# Editing a minibinder against a Pseudomonadota toxin

The target is a toxin from Pseudomonadota, or possibly one domain of it.

Target sequence: MSVIQRTAQAEQDLIEIWIYIAQDNPVAADRVLDDIEDRFHALADNPLMGRSRPDIAPELRYFTAGSYLILYRTLFNGVQIVRVVHGARDLPHLF

Starting binder: REARIERIEELYPRFLEILERHRRARLAAGEESPEAVNRRMQRLFERGFRRYFRSYEAALAEQ

A model of the two together, with the target as the first chain:
Amino acid sequence: MSVIQRTAQAEQDLIEIWIYIAQDNPVAADRVLDDIEDRFHALADNPLMGRSRPDIAPELRYFTAGSYLILYRTLFNGVQIVRVVHGARDLPHLF
Amino acid sequence: REARIERIEELYPRFLEILERHRRARLAAGEESPEAVNRRMQRLFERGFRRYFRSYEAALAEQ
């Protein structure tokens, strides 16, 4: 069984995304977060599907979920979600 | 730790404020009964609390 681990910062990223969208539409916020979490499950089942970016941080990978990037590392039994950020963010600045 | 606790304390009131503002807007629109509006808001609250804030509850209790 694959594991989805979230860093503390990733958990706060998700809450902040919900709050940002829910200002306008709480139902839409829930849908966006559902899509992101579906990608967590897909990544846990296939950890190498994201693009590798070791130039930013060791063993870092990313994959998209709509307008958001999921930054993660592989684990021996799944994935660790490191950050979830809007796609316009400067990725090296986050590390 | 402390930074995480401070962010939860900041985020939870905003979560509640957003839901309350949405509730008031739906009531003012008059397209749904107050009971239907309140039921929908309760479901949104329960889902968001379970999804985002239940995992932080132990950290708040340790303050």
């Amino acid at each position: 069984m694959s594991v989805i681990q979230r860093t503390a910062q990733a958990e706060q990223d998700l809450i902040e995304i919900w709050i940002y969208i829910a200002q306008d539409n709480p139902v839409a916020a829930d849908r966006v977060l559902d899509d992101i979490e579906d990608r967590f499950h897909a990544l846990a089942d296939n950890p190498l599907m994201g693009r590798s970016r070791p130039d930013i941080a060791p063993e870092l990978r990313y994959f998209t979920a709509g307008s958001y990037l999921i930054l993660y590392r592989t684990l021996f039994n799944g994935v660790q979600i490191v950050r979830v950020v809007h796609g316009a963010r400067d990725l090296p600045h986050l590390f | 730790r402390e930074a995480r606790i401070e962010r939860i304390e900041e985020l939870y009131p905003r979560f509640l404020e957003i839901l309350e503002r949405h509730r008031r807007a739906r009531l003012a629109a008059g397209e749904e009964s107050p009971e239907a509006v309140n039921r929908r808001m309760q479901r949104l609250f329960e889902r968001g609390f379970r999804r985002y804030f239940r995992s932080y509850e132990a950290a708040l209790a340790e303050q």

All structures and outcomes here come from computed predictions, not from measurements of binding.

## Step 1: H22W

Problem: What happens when histidine 22, in the binder's first helix, becomes tryptophan?

Solution: The variant scores level with the start and is set aside. The starting design cannot be placed reliably on the target. W22 is modelled against target P26, but this ring contact brings no clear advantage.

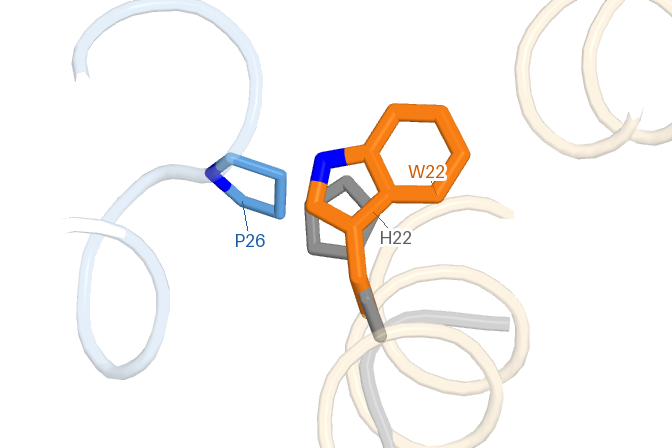
H22W near target P26, with the old side chain gray, the new one orange and target residues blue. The close-ups each come from a single predicted structure, whose polar contacts are dashed; the text follows the consensus of the predictions, so the two can differ.

## Step 2: R40L

Problem: How does leucine compare with arginine at position 40, in the binder's second helix?

Solution: R40L is predicted to strengthen binding and gives the best design so far. The binder now has a defined placement, yet L40 makes no consistent target contact, so its contacts do not explain the gain.

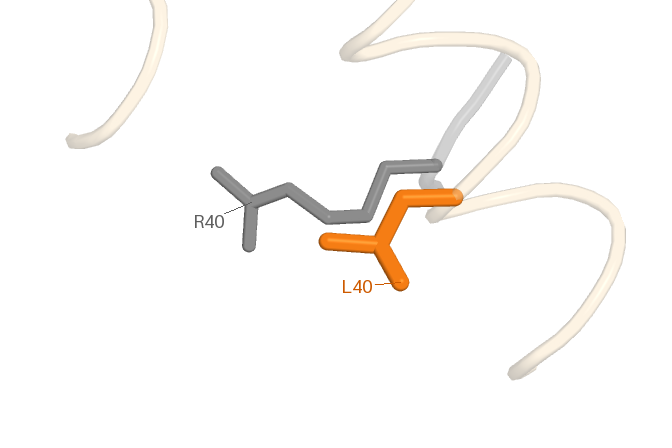
R40L, with no target residue near enough to draw.

## Step 3: R4K

Problem: With L40 retained, does exchanging arginine for lysine in the binder's first helix matter?

Solution: R4K scores about the same as the best design so far and is dropped. R4 only grazes target Q9 and Q12, and K4 keeps the positive charge without a lasting contact.

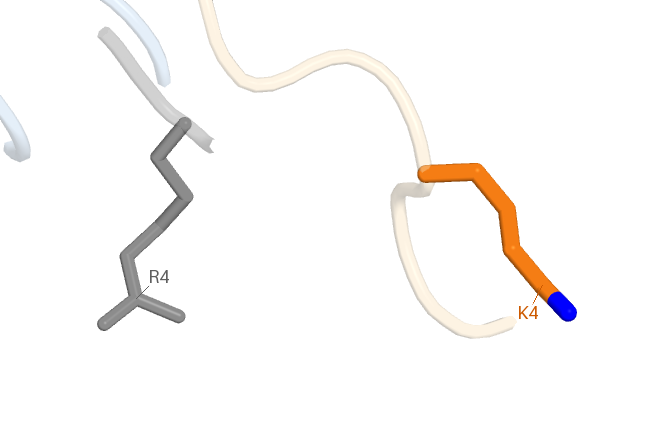
R4K, with the old binder overlaid on the new pose and no target residue in drawing range.

## Step 4: I18R

Problem: What follows when a nonpolar isoleucine in the binder's first helix becomes charged?

Solution: I18R is predicted to destabilize the complex, so I18 stays. Isoleucine nestles against target W18, I19, A22 and Q23, whereas the arginine variant has no reliable placement. This largely hydrophobic patch probably accommodates a long, charged side chain poorly.

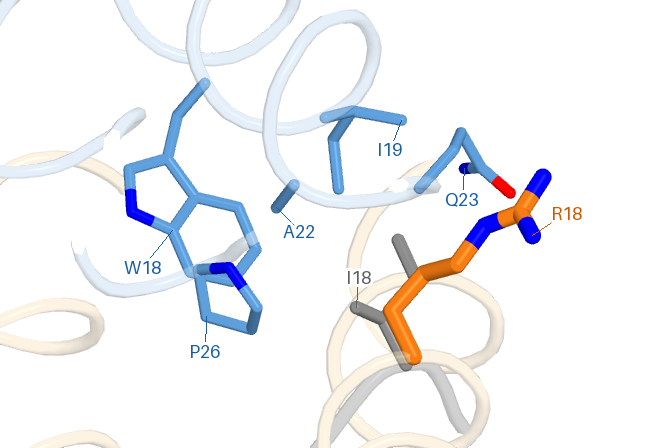
I18R laid onto the earlier design's pose, beside target W18, I19, A22, Q23 and P26.

## Step 5: R4M

Problem: How does flexible, uncharged methionine fare at binder position 4?

Solution: R4M is expected to make little difference and is not kept. M4 rests against target A8, Q9 and Q12, where arginine merely skims the glutamines. Extra packing alone seems insufficient here.

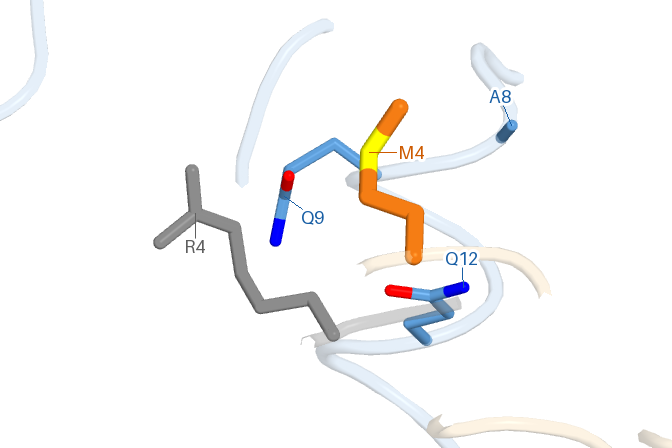
R4M beside target A8, Q9 and Q12.

## Step 6: I8A

Problem: What does trimming isoleucine 8 to alanine do in the binder's first helix?

Solution: Predicted binding is essentially unchanged, and I8 remains. Alanine gives up only a glancing contact with target Q12, suggesting that the larger side chain contributes little to the interface.

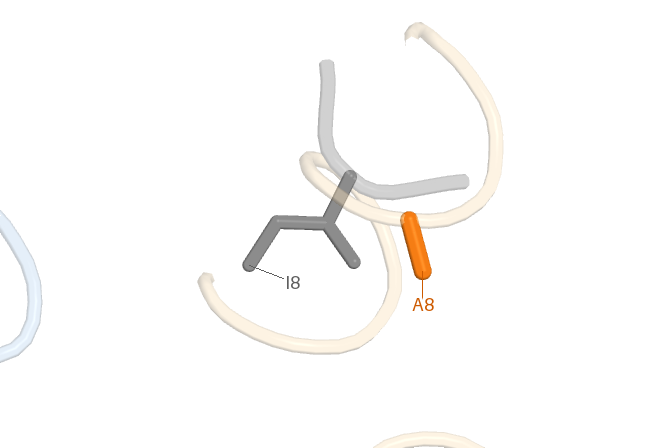
I8A, with the old binder overlaid on the new pose and no target residue close enough to show.

## Step 7: S55Y

Problem: A small serine in the binder's second helix becomes a bulky tyrosine. What is the effect?

Solution: S55Y roughly ties with the best design so far and is not adopted. The hydrogen bond from S55 to target E11 disappears, and Y55 finds no regular partner. Binder Y56 gains a hydrogen bond to E11, which may compensate.

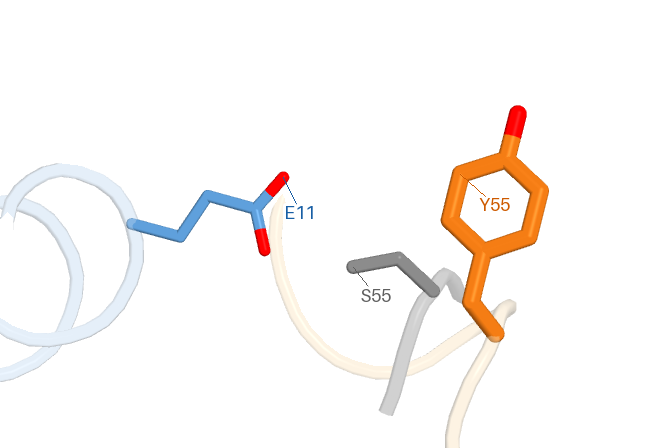
S55Y near target E11.

## Step 8: I5T

Problem: What if isoleucine 5, in the binder's first helix, becomes the more polar threonine?

Solution: I5T is expected neither to help nor to hurt, so I5 stays. Its faint contact with target Q12 goes, as does a hydrogen bond from binder R21 to the backbone of target Q23. Neither appears essential.

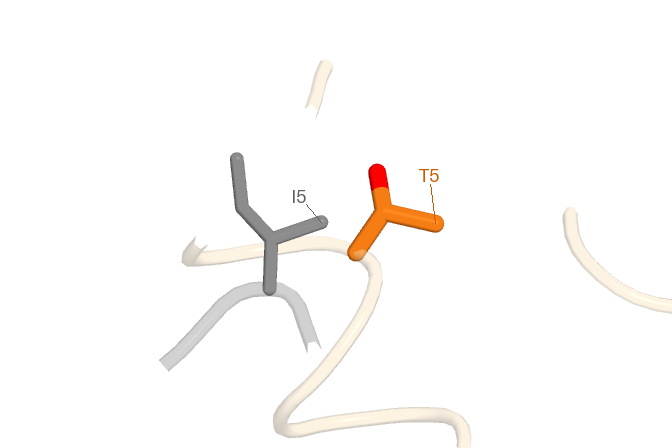
I5T, with the old binder superimposed on the new pose and no target residue near enough to draw.

## Step 9: H22E

Problem: Does a negative charge at binder position 22 change the prediction?

Solution: H22E leaves predicted stability about the same and is set aside. Glutamate lies against target P26 as histidine does, so this contact apparently needs no aromatic ring.

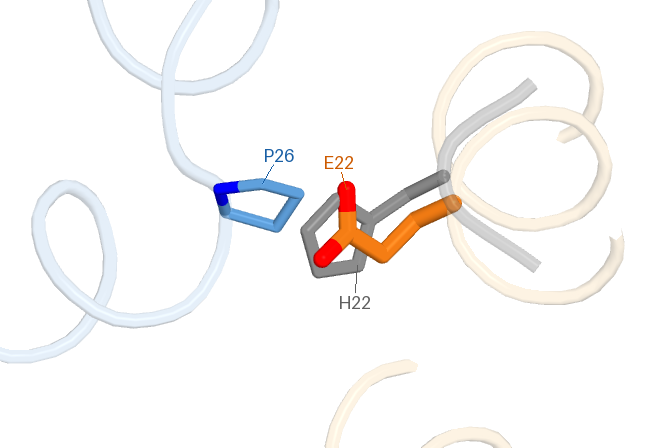
H22E beside target P26.

## Step 10: R21G

Problem: What comes of removing the side chain at position 21 in the binder's first helix?

Solution: R21G scores on a par with the best design so far, which keeps R21. Glycine loses arginine's hydrogen bond to the backbone of target Q23 and offers no replacement. As in step 8, that bond looks dispensable.

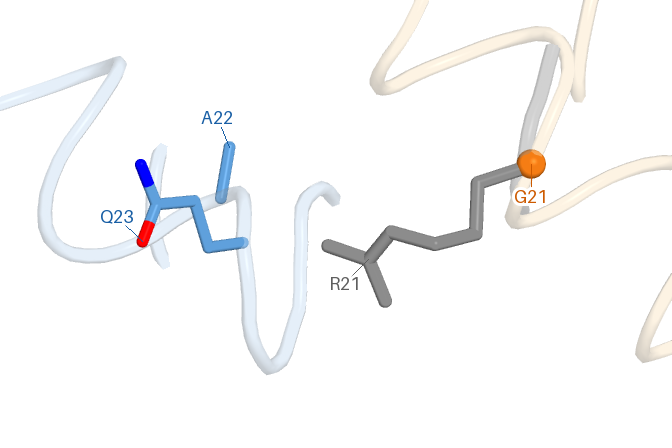
R21G near target A22 and Q23.

## Step 11: R4H

Problem: How does histidine fare at binder position 4?

Solution: R4H scores far above the best design so far and is carried forward with R40L. Where arginine only brushed the target, H4 sits against target A8 and Q12 and hydrogen-bonds to Q12. Binder L11 also gains contact with target E16, and binder Y56 a hydrogen bond to target E11.

Methionine packed here without benefit, and lysine made no lasting contact, so histidine's combination of a compact ring and hydrogen bonding plausibly matters. The Y56 bond is a less convincing cause, having appeared in step 7 without a gain.

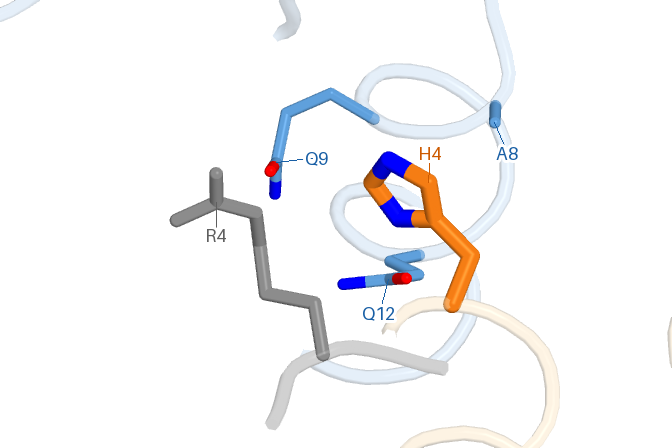
R4H beside target A8, Q9 and Q12, with the old binder overlaid on the new pose.

## Step 12: S55A

Problem: With H4 and L40 in place, what does removing the hydroxyl of binder S55 do?

Solution: S55A is predicted to stabilize the complex and joins the best design so far. Serine no longer has a consistent target contact in this background, while alanine rests against target E11. Binder R54 also gains packing and a salt bridge with E11, though it approaches the like-charged target R6.

Meanwhile, binder H4 and L11 lose packing against target Q12 and I19 respectively, and binder R51 loses its salt bridge to target D34. A small, helix-favoring residue may let this region settle against E11. Tyrosine gave no such gain, although in an earlier background.

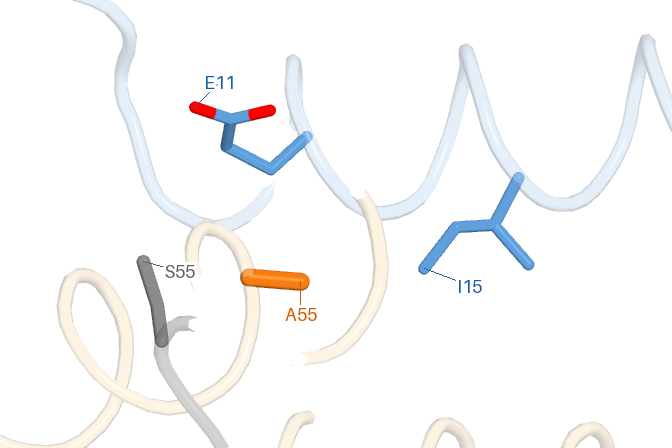
S55A near target E11 and I15, with the old binder laid onto the new pose.

## Step 13: A58S

Problem: What does adding a hydroxyl at position 58, in the binder's second helix, do?

Solution: A58S is expected to be neutral and is not kept. Both alanine and serine touch target A8, and the hydroxyl adds no hydrogen bond to the target.

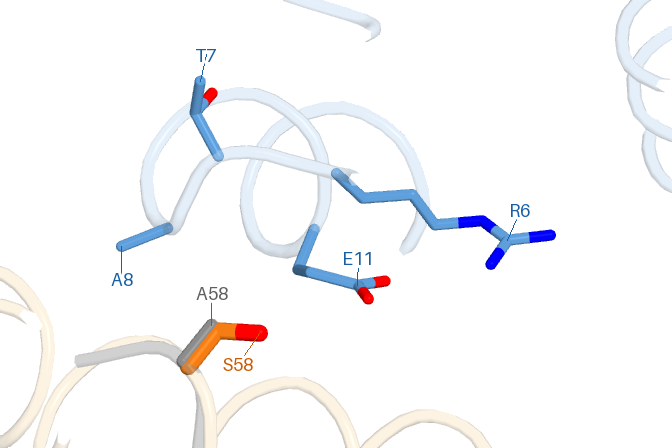
A58S with target R6, T7, A8 and E11.

## Step 14: R47L

Problem: How does leucine compare with arginine at position 47, in the binder's second helix?

Solution: R47L is predicted to weaken binding greatly and is rejected. R47 lies against target D30 and forms salt bridges with D30 and D34. Leucine cannot pair with these acids, and the binder adopts a different pose, with L47 against target W18 and P26.

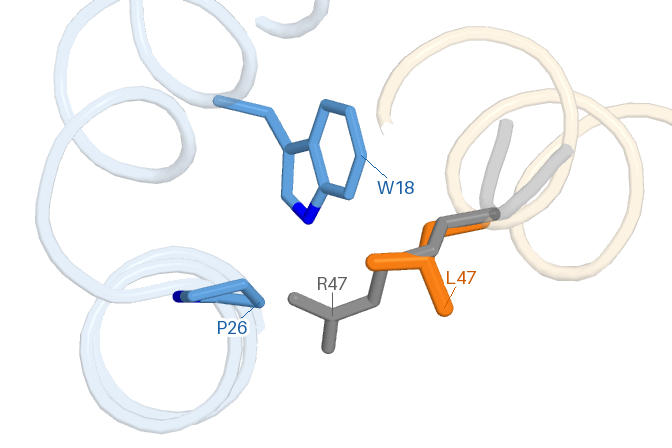
R47L near target W18 and P26, with the old binder overlaid on the new pose.

## Step 15: R47A

Problem: What about the smaller alanine at the same binder position?

Solution: R47A scores far below the best design so far, so R47 remains. The salt bridges again vanish and the pose changes, leaving A47 against target W18. Since both replacements fare badly, the likely cause is lost charge pairing rather than leucine's shape.

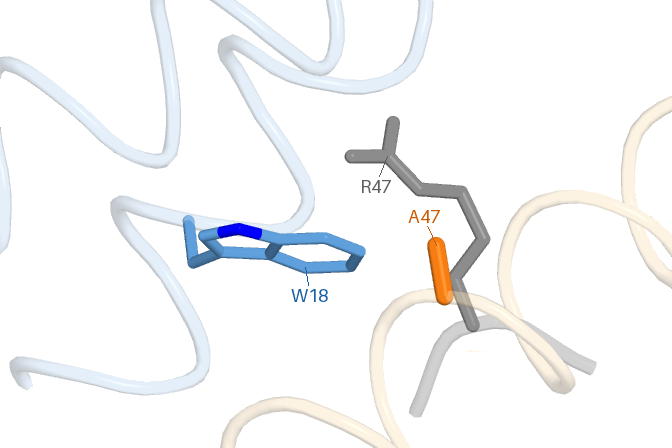
R47A near target W18, with the old binder superimposed on the new pose.

## Step 16: L44M

Problem: Does exchanging branched leucine for unbranched methionine in the binder's second helix matter?

Solution: L44M scores about the same and is dropped. Either hydrophobic side chain leans on target P26. Binder L40 loses its contact with target V27 at no evident cost.

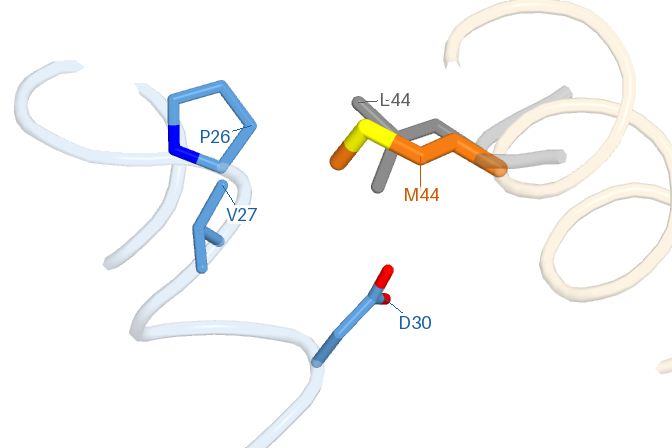
L44M beside target P26, V27 and D30.

## Step 17: H22S

Problem: What happens when binder position 22 shrinks to serine?

Solution: Predicted binding holds steady, and H22 stays. Serine still reaches target P26, while binder L44 picks up contact with target D30. With tryptophan and glutamate also neutral, position 22 appears tolerant of size and charge.

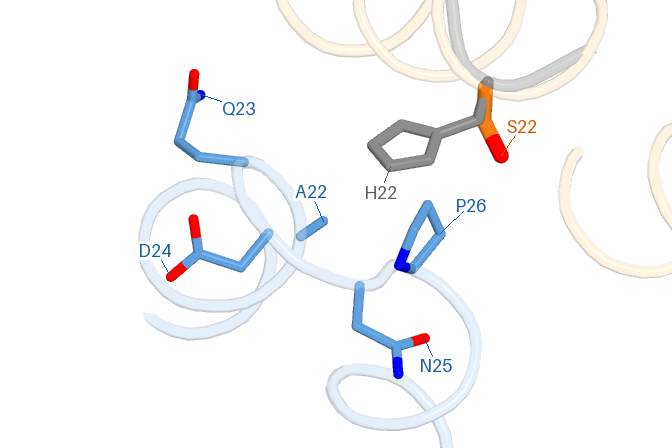
H22S with target A22, Q23, D24, N25 and P26.

## Step 18: L19D

Problem: Leucine 19, in the binder's first helix, becomes aspartate. How does the design respond?

Solution: L19D is expected to hurt and is rejected. Leucine lies against target W18, whereas aspartate makes no lasting contact. Binder L44 also loses target P26, although binder L11 and R51 gain contacts with target I19 and W18 respectively. A short, charged side chain is probably a poor substitute for hydrophobic cover on the tryptophan ring.

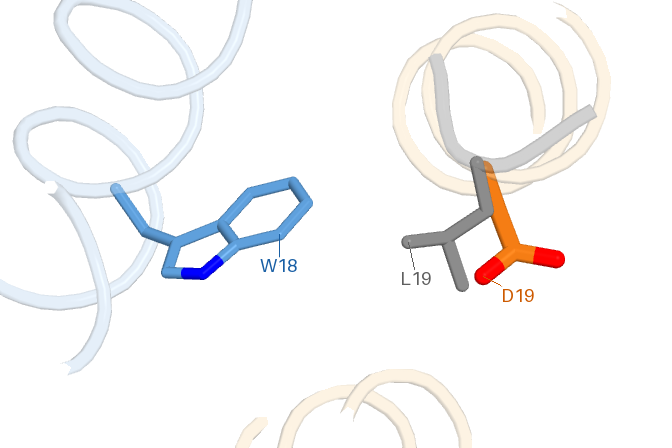
L19D near target W18.

## Step 19: A58T

Problem: What does branched threonine do at binder position 58?

Solution: A58T scores level with the best design so far and is not adopted. Threonine keeps alanine's contact with target A8 and adds target T7 and E11. Binder R51 and R54 also gain packing against target W18 and R6 respectively. Broader contact need not mean stronger predicted binding.

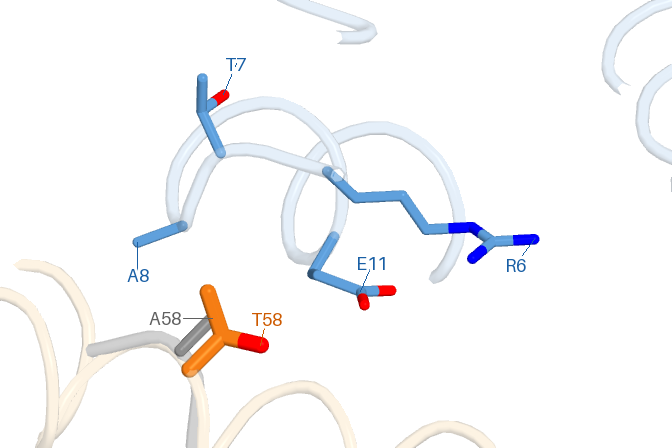
A58T with target R6, T7, A8 and E11.

## The design with R4H, R40L and S55A

The best design overall combines these edits, scores far above the start and has a confidently predicted interface.

Final binder: REAHIERIEELYPRFLEILERHRRARLAAGEESPEAVNRLMQRLFERGFRRYFRAYEAALAEQ

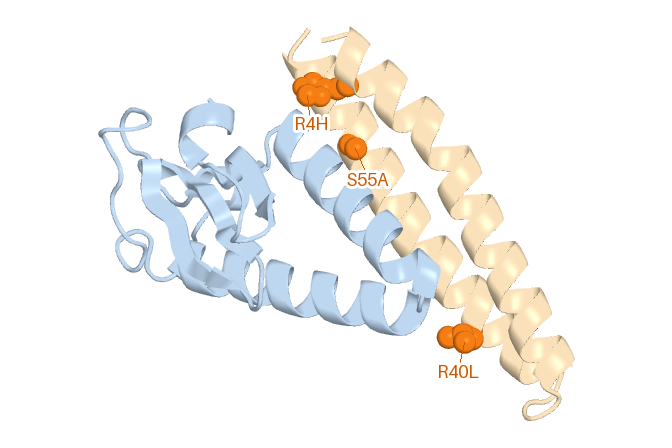
The whole complex, with the target pale blue, the binder pale orange and the side chains changed by R4H, R40L and S55A as orange spheres.

## What this target wants from a binder

The predictions favor arginine at binder position 47, paired with target D30 and D34. They also favor hydrophobic side chains at binder positions 18 and 19, covering the patch around target W18. Avoid nonpolar replacements at 47 and charged ones at 18 or 19.

At binder position 4, they favor histidine, which both packs and hydrogen-bonds near target A8 and Q12. Small alanine is preferred at binder position 55, beside target E11. Leucine scores above arginine at binder position 40, for reasons the contacts leave unclear.

Binder positions 5, 8, 21, 22, 44 and 58 tolerate the edits tried but gain nothing from them, so an added contact alone is a poor reason to keep an edit.